A minibinder against a Nocardia LLM class flavin-dependent oxidoreductase

The starting design is a 91-residue minibinder built from strands and helices, and it has no well-defined way of sitting on its target, an LLM class flavin-dependent oxidoreductase from Nocardia. All structures here are predicted, and every verdict on binding is computed from them rather than measured.

Target sequence: MHALGWMDPSSPTPEWDAAQVRRVARRLGYPLIWADPSSVLGLAEQVEASGADAVILPSSAHVDAITLDRLLAVVDVECAAPRVSFARWTLFGGLHR

Starting design: MRIRIRARVTPGVLRLAVTAERDGERVVVNVVVTPEGVAVMAELDSDEVDEDVIERIAEAARPVISRWLRRQGLPDALEEVLDHIRDALAR

The predicted pose of the binder on its target:
Amino acid sequence: MHALGWMDPSSPTPEWDAAQVRRVARRLGYPLIWADPSSVLGLAEQVEASGADAVILPSSAHVDAITLDRLLAVVDVECAAPRVSFARWTLFGGLHR
Amino acid sequence: MRIRIRARVTPGVLRLAVTAERDGERVVVNVVVTPEGVAVMAELDSDEVDEDVIERIAEAARPVISRWLRRQGLPDALEEVLDHIRDALAR
């Protein structure tokens, strides 16, 4: 069980953003691993490859809407400031598709 | 405590926004329900939401979600949706 931390590489406040991500990880009890911004894999692919249970962001502005939608197919997304929690898409359990 | 509800229905999609405010703290819950599943986004002023507030939000949402699910032929999914709301707020 772990979370991937992510922030926009162009953030003007990377130390503050990283501290906010660590705070949320600590509060929720996630071991934190940072996604690699230089990887050939995008964030969603890194999430799937690592088996992460959540992505933690400084805010929702650090990902675009397409990436967020893709993440929510597989993991929860937690934003630190403002505090926003996105619970992933969940298929209805008794409805077998 | 003050609770406001807004609902928007488009073909196959219910979008519900519930705002709860108590003692200057605000919780906003946005729910998207389709015939296949549910996603929830919670915006919080603090790190925790009181269990009483969580239950009042869930109960305020219940009649709107129940009615929509019945129209979709999925009345049995109601508690799964409400549980997702509770889970998102309990983090």

Each mutant carries one substitution in the binder and is compared with the parent, the best design up to that point.

It would seem that V38K, in the binder's fourth strand, leaves predicted affinity for the target lower. Lysine puts a long, charged side chain in place of a small one well suited to a strand. Neither design docks convincingly, so there are no contacts to explain the loss.

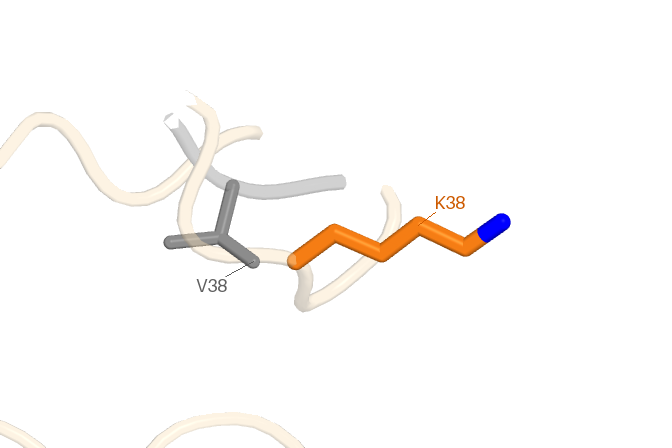
V38K with the old binder laid onto the new pose, the old side chain gray and the new one orange; target residues, blue in the close-ups, are too distant to appear here. The close-ups each come from a single predicted structure, whose polar contacts are dashed; only those that persist from model to model count as bonds in the text.

What the E36R mutant does to predicted binding, relative to the parent, is reduce it. The substitution reverses the charge of a loop residue, but with the placement uncertain before and after, no target residue can be tied to the result.

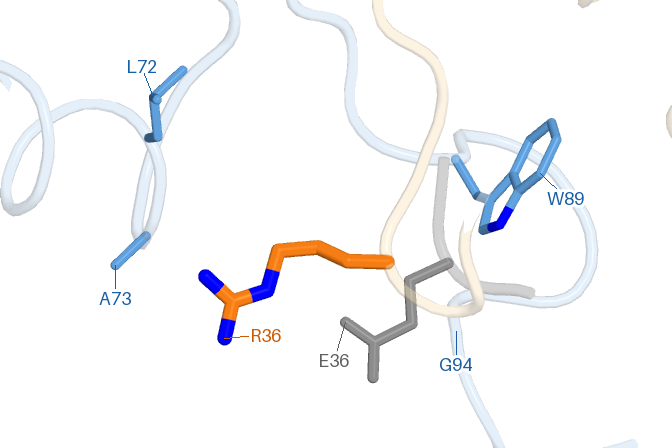
E36R with target Leu72, Ala73, Trp89 and Gly94, the old binder laid onto the new pose.

Once M41Q is in the sequence, affinity is expected to be lower. Glutamine is about as long as methionine but polar, so this fourth-strand position may prefer a hydrophobic side chain, though there is still no reliable pose to check that against.

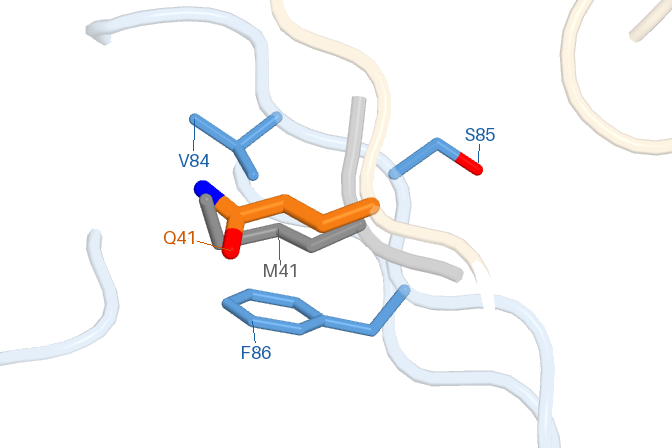
M41Q with target Val84, Ser85 and Phe86.

As long as L44F is included, the binder is predicted to outbind the parent. The complex now takes on a definite arrangement, with Phe44 lying against target Ser85 and the fourth strand making backbone hydrogen bonds to the target. The broad aromatic ring plausibly helps seat that strand. L44F is carried forward.

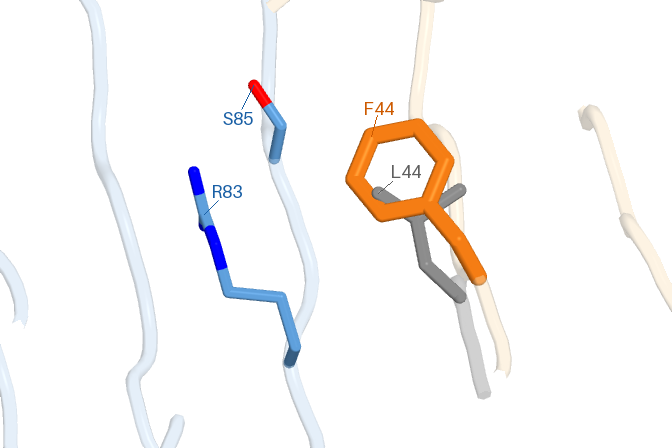
L44F with target Arg83 and Ser85.

V40Y appears to leave computed affinity far lower. In the new parent, Val40 pairs backbone to backbone with target Ala87, whereas the mutant has no dependable placement. Tyrosine could make the same hydrogen bond, so the likelier trouble is bulk that the paired strand cannot accommodate.

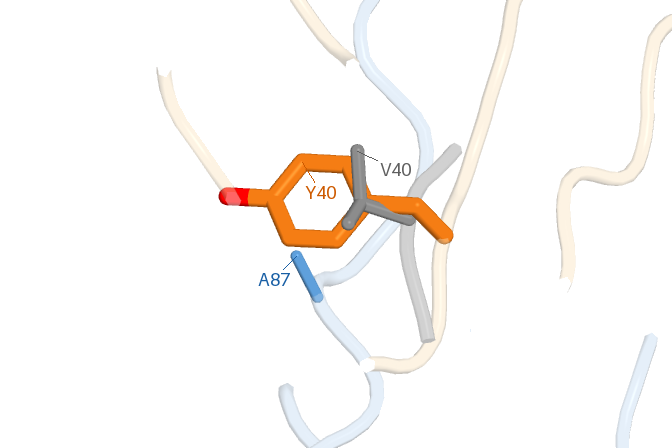
V40Y with target Ala87.

What F44P does to modelled binding is reduce it sharply. The ring that rested on target Ser85 is gone, and so is the defined pose. Proline also lacks an amide hydrogen and constrains the backbone, which probably distorts the strand.

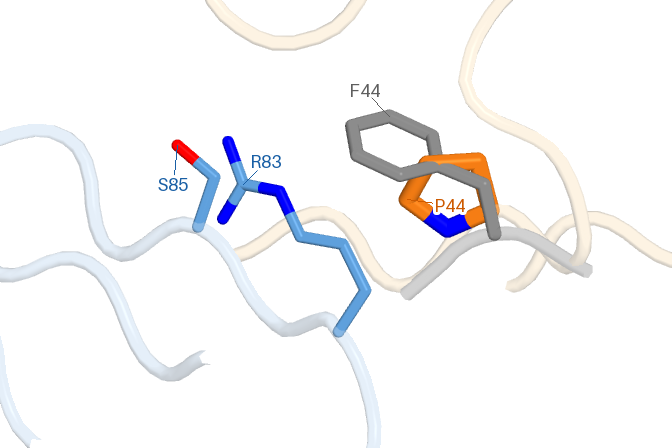
F44P with target Arg83 and Ser85, the mutant laid onto the parent's pose.

Once A88S is in the binder's second helix, predicted affinity is lower. The binder's Ala88 only grazes target Ser85 and Ala87, yet with serine the docking becomes uncertain. A hydroxyl may be costly in a spot better suited to nonpolar contact.

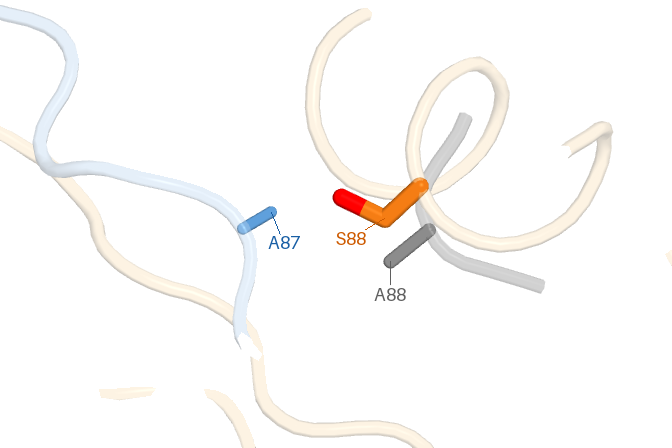
A88S with target Ala87.

With E36D included, the binder is expected to track the parent closely. Aspartate keeps both the negative charge and the main-chain hydrogen bond to target Phe92, and that bond presumably cares little about side-chain length. The parent stays as it is.

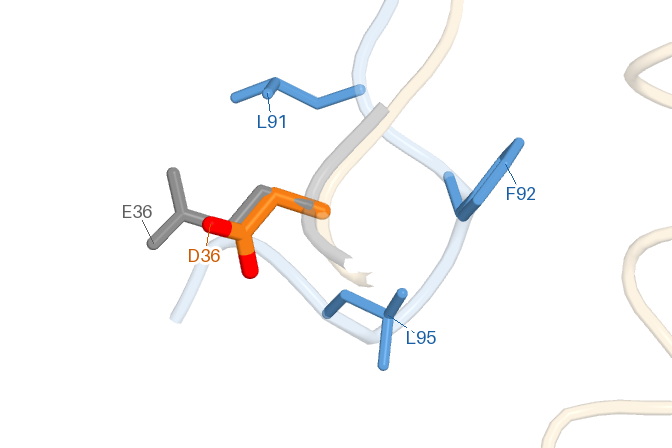
E36D with target Leu91, Phe92 and Leu95.

It would seem that A77Y leaves predicted affinity about where it was. Alanine and tyrosine at this second-helix position both touch target Phe92. Elsewhere, binder Asp47 gains a salt bridge to target Arg23 and a backbone hydrogen bond to target Arg27, without evident benefit, and the substitution is not kept.

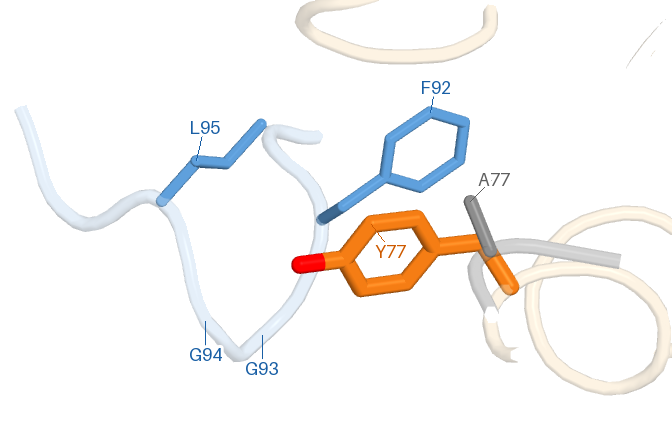
A77Y with target Phe92, Gly93, Gly94 and Leu95.

What V33I does to computed binding is essentially nothing. Either branched side chain reaches target Phe92 from the third strand, suggesting that an extra carbon fits but adds little. The salt bridge from binder Asp47 to target Arg23 appears here too, but the parent keeps its valine.

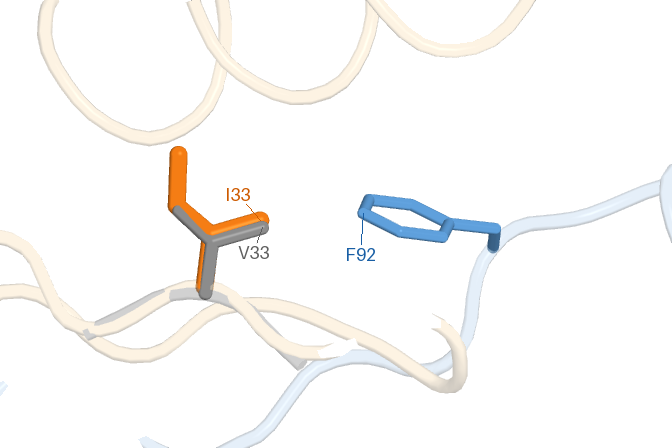
V33I with target Phe92.

Once A39E is in the sequence, affinity is predicted to be far lower. Binder Ala39 sits against target Trp89, and with glutamate the complex loses its clear arrangement. A reasonable reading is that a partly buried negative charge is poorly tolerated beside the indole ring.

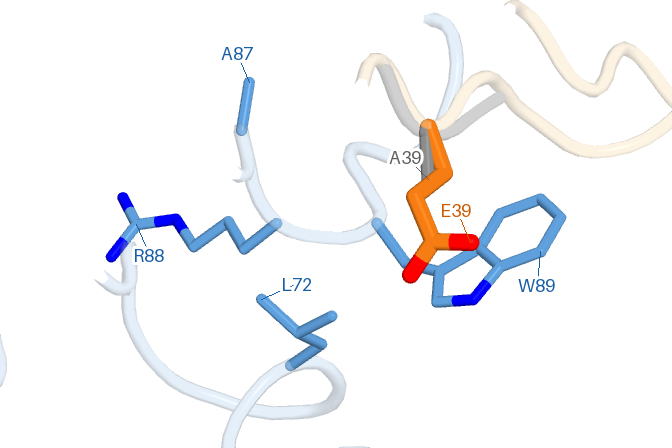
A39E with target Leu72, Ala87, Arg88 and Trp89.

As long as it carries E80Y, the binder is expected to fall far short of the parent. From the second helix, Glu80 leans on target Phe92 and hydrogen-bonds to the backbone of target Gly93. The mutant cannot be placed reliably, perhaps because a rigid ring cannot reproduce that bond and crowds the phenylalanine.

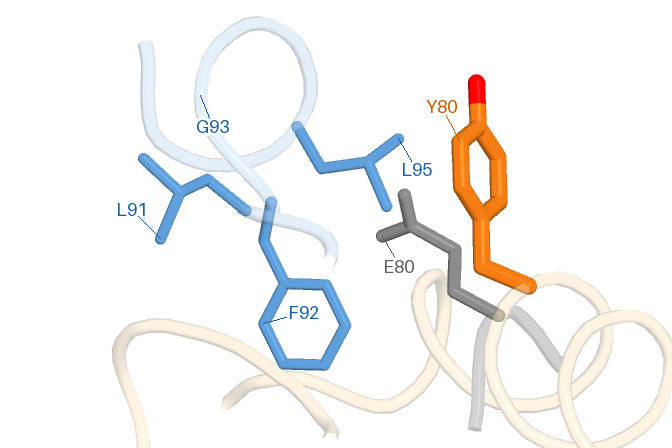
E80Y with target Leu91, Phe92, Gly93 and Leu95.

E43D seems to leave modelled affinity much lower. Binder Glu43 lies against target Val84, while the aspartate mutant has no settled pose. Since the charge is unchanged, the likely causes are the shorter aliphatic stem and aspartate's poorer fit to strand geometry.

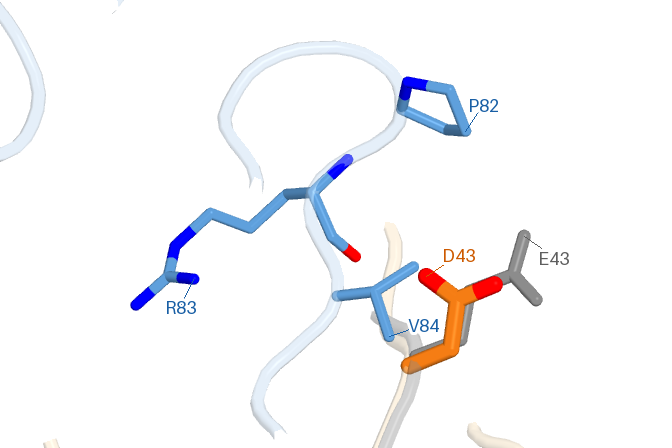
E43D with target Pro82, Arg83 and Val84, the mutant laid onto the parent's pose.

The effect of G37M on predicted binding is to reduce it. Gly37, at the start of the fourth strand, brushes the target loop from Trp89 to Phe92, and methionine makes the placement doubtful. There may be little room for a side chain, or the backbone may need glycine's flexibility.

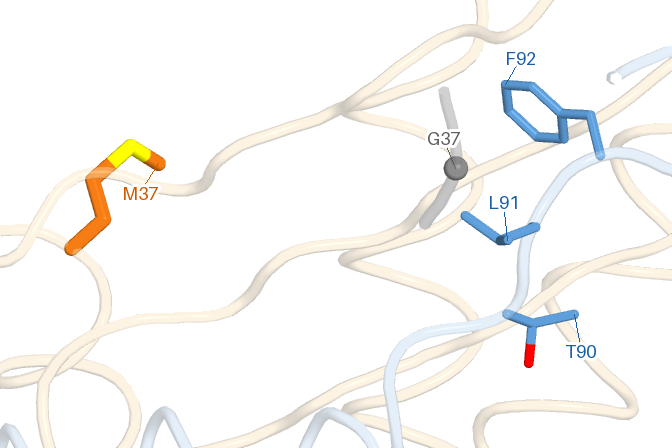
G37M with target Thr90, Leu91 and Phe92, the mutant laid onto the parent's pose.

Once V38P is present, computed affinity drops steeply. Binder Val38 pairs its backbone with target Thr90 and sets its side chain against target Phe92. Proline cannot donate a backbone hydrogen bond and probably disrupts this pairing, which would explain why no clear pose remains.

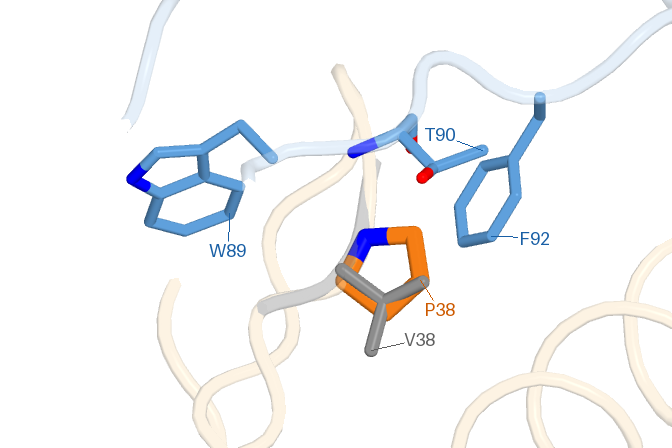
V38P with target Trp89, Thr90 and Phe92, the mutant laid onto the parent's pose.

With A39Q included, the binder is predicted to outperform the parent. Gln39 keeps the contact with target Trp89 and adds a hydrogen bond to the backbone of target Ala87, while binder Asp47 gains a backbone hydrogen bond to target Arg27. Glutamine is nearly the same shape as the glutamate that fared so badly, so the difference probably lies in its neutral amide, which can donate a hydrogen bond. A39Q joins L44F in the parent.

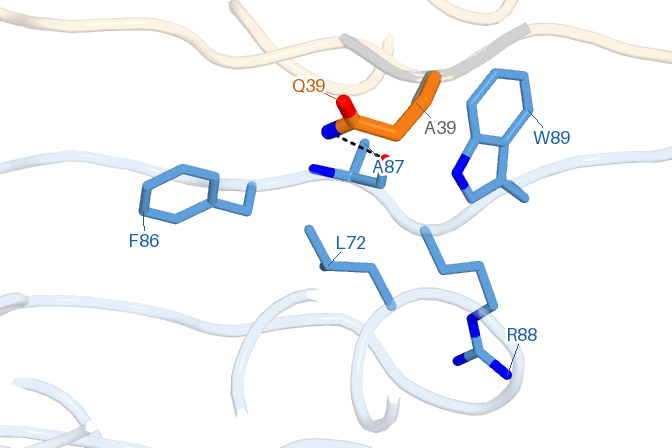
A39Q with target Leu72, Phe86, Ala87, Arg88 and Trp89.

It would seem that A88I leaves predicted affinity far higher. Where alanine hardly reached target Ser85 and Ala87, isoleucine rests against both. Together with the serine result, this suggests a gap best filled by nonpolar bulk. The interface also shifts: binder Ser46 and Asp47 gain backbone hydrogen bonds to target Arg83, and binder His84 meets target Thr90. In exchange, binder Met41, Phe44 and Asp47 lose their respective contacts with target Val84, Ser85 and Arg27. A88I is carried forward.

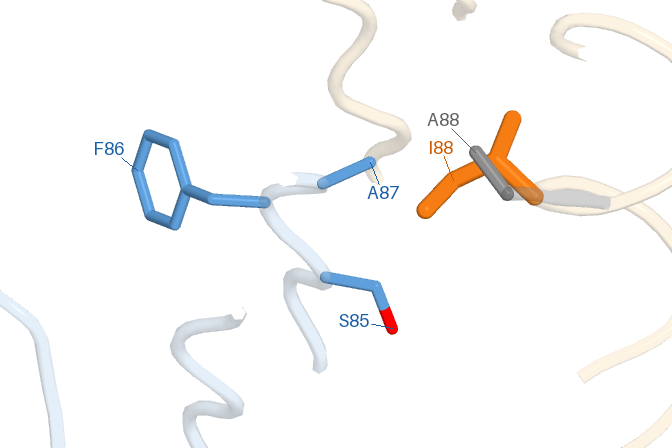
A88I with target Ser85, Phe86 and Ala87.

What the reversion Q39A does to modelled binding is reduce it. Alanine still touches target Trp89 but gives up the hydrogen bond to target Ala87, and binder Ser46 loses its bond to target Arg83. New contacts from binder Met41, Asp47 and Ile88 to target Val84, Arg27 and Phe86, respectively, do not make up the difference. Glutamine evidently still helps alongside Ile88, and it stays.

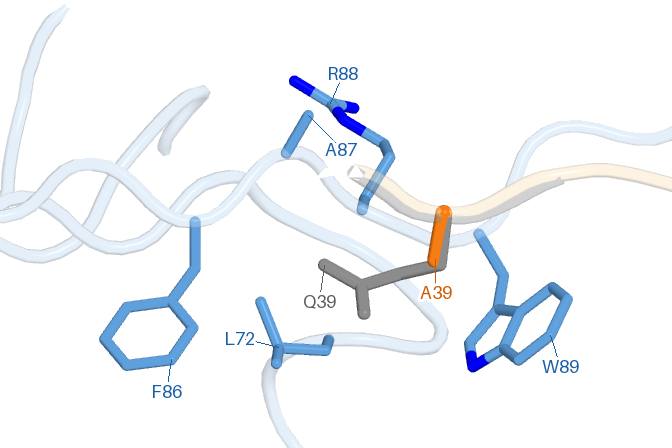
Q39A with target Leu72, Phe86, Ala87, Arg88 and Trp89.

Once A42L is in the sequence, expected affinity is far lower. The backbone pairing with target Ser85 survives, but binder Val33, Glu43 and Ser46 lose their respective contacts with target Phe92, Val84 and Arg83. Binder Met41 picks up target Val84, and binder Asp47 settles against target Arg27 with a salt bridge. Changes this widespread suggest that the larger side chain nudges the binder out of its seat.

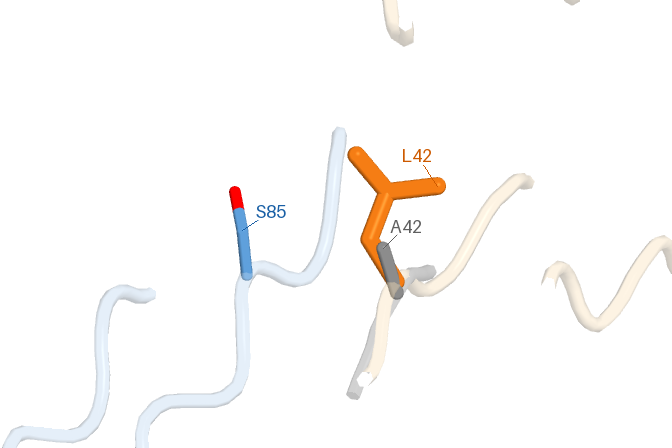
A42L with target Ser85.

The best design overall carries L44F, A39Q and A88I. It has a confidently modelled interface and is predicted to bind far better than the starting design.

Final design: MRIRIRARVTPGVLRLAVTAERDGERVVVNVVVTPEGVQVMAEFDSDEVDEDVIERIAEAARPVISRWLRRQGLPDALEEVLDHIRDILAR

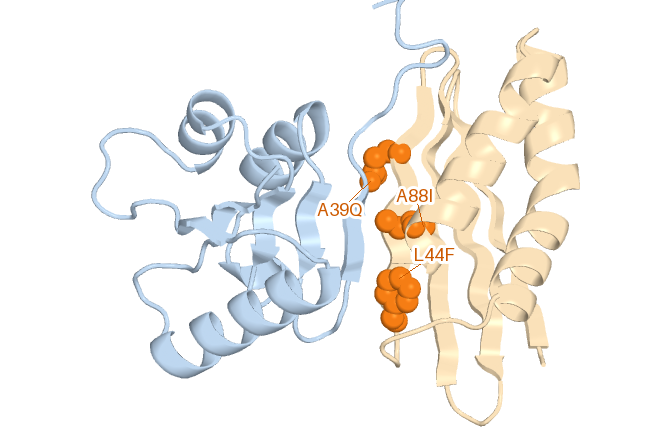
The whole final complex, with the target pale blue, the binder pale orange and the side chains that differ from the start as orange spheres.

What the predictions favor against this target is a binder strand laid along the stretch from target Arg83 to Phe92. Binder residues 36, 38, 40, 42 and 44 pair backbone to backbone with target Phe92, Thr90, Ala87, Ser85 and Arg83, respectively. Along that strand, the preferred side chains are compact at Val38, Val40 and Ala42, with glycine at 37, a neutral hydrogen-bond donor at 39, glutamate at 43 and an aromatic ring at 44, which ends up against target Arg83.

Around the strand, the models favor covering the target's aromatic residues: Trp89 with binder Val32, Thr34 and Gln39, Phe86 with binder Met41, and Phe92 with binder Val33, Val38, Ala77, Glu80 and Val81. The second helix does best with a larger hydrophobic side chain at 88, and beyond it binder Arg91 forms salt bridges with target Asp76 and Glu78, although no mutant tests their worth.

The predictions argue against proline in the pairing strand, bulk at binder positions 37, 40 and 42, a negative charge at 39, a shorter acid at 43, tyrosine at 80 and serine at 88. Extra salt bridges from binder Asp47 never accompany a predicted gain, so keeping the strand well seated appears to matter more than adding contacts at the edge.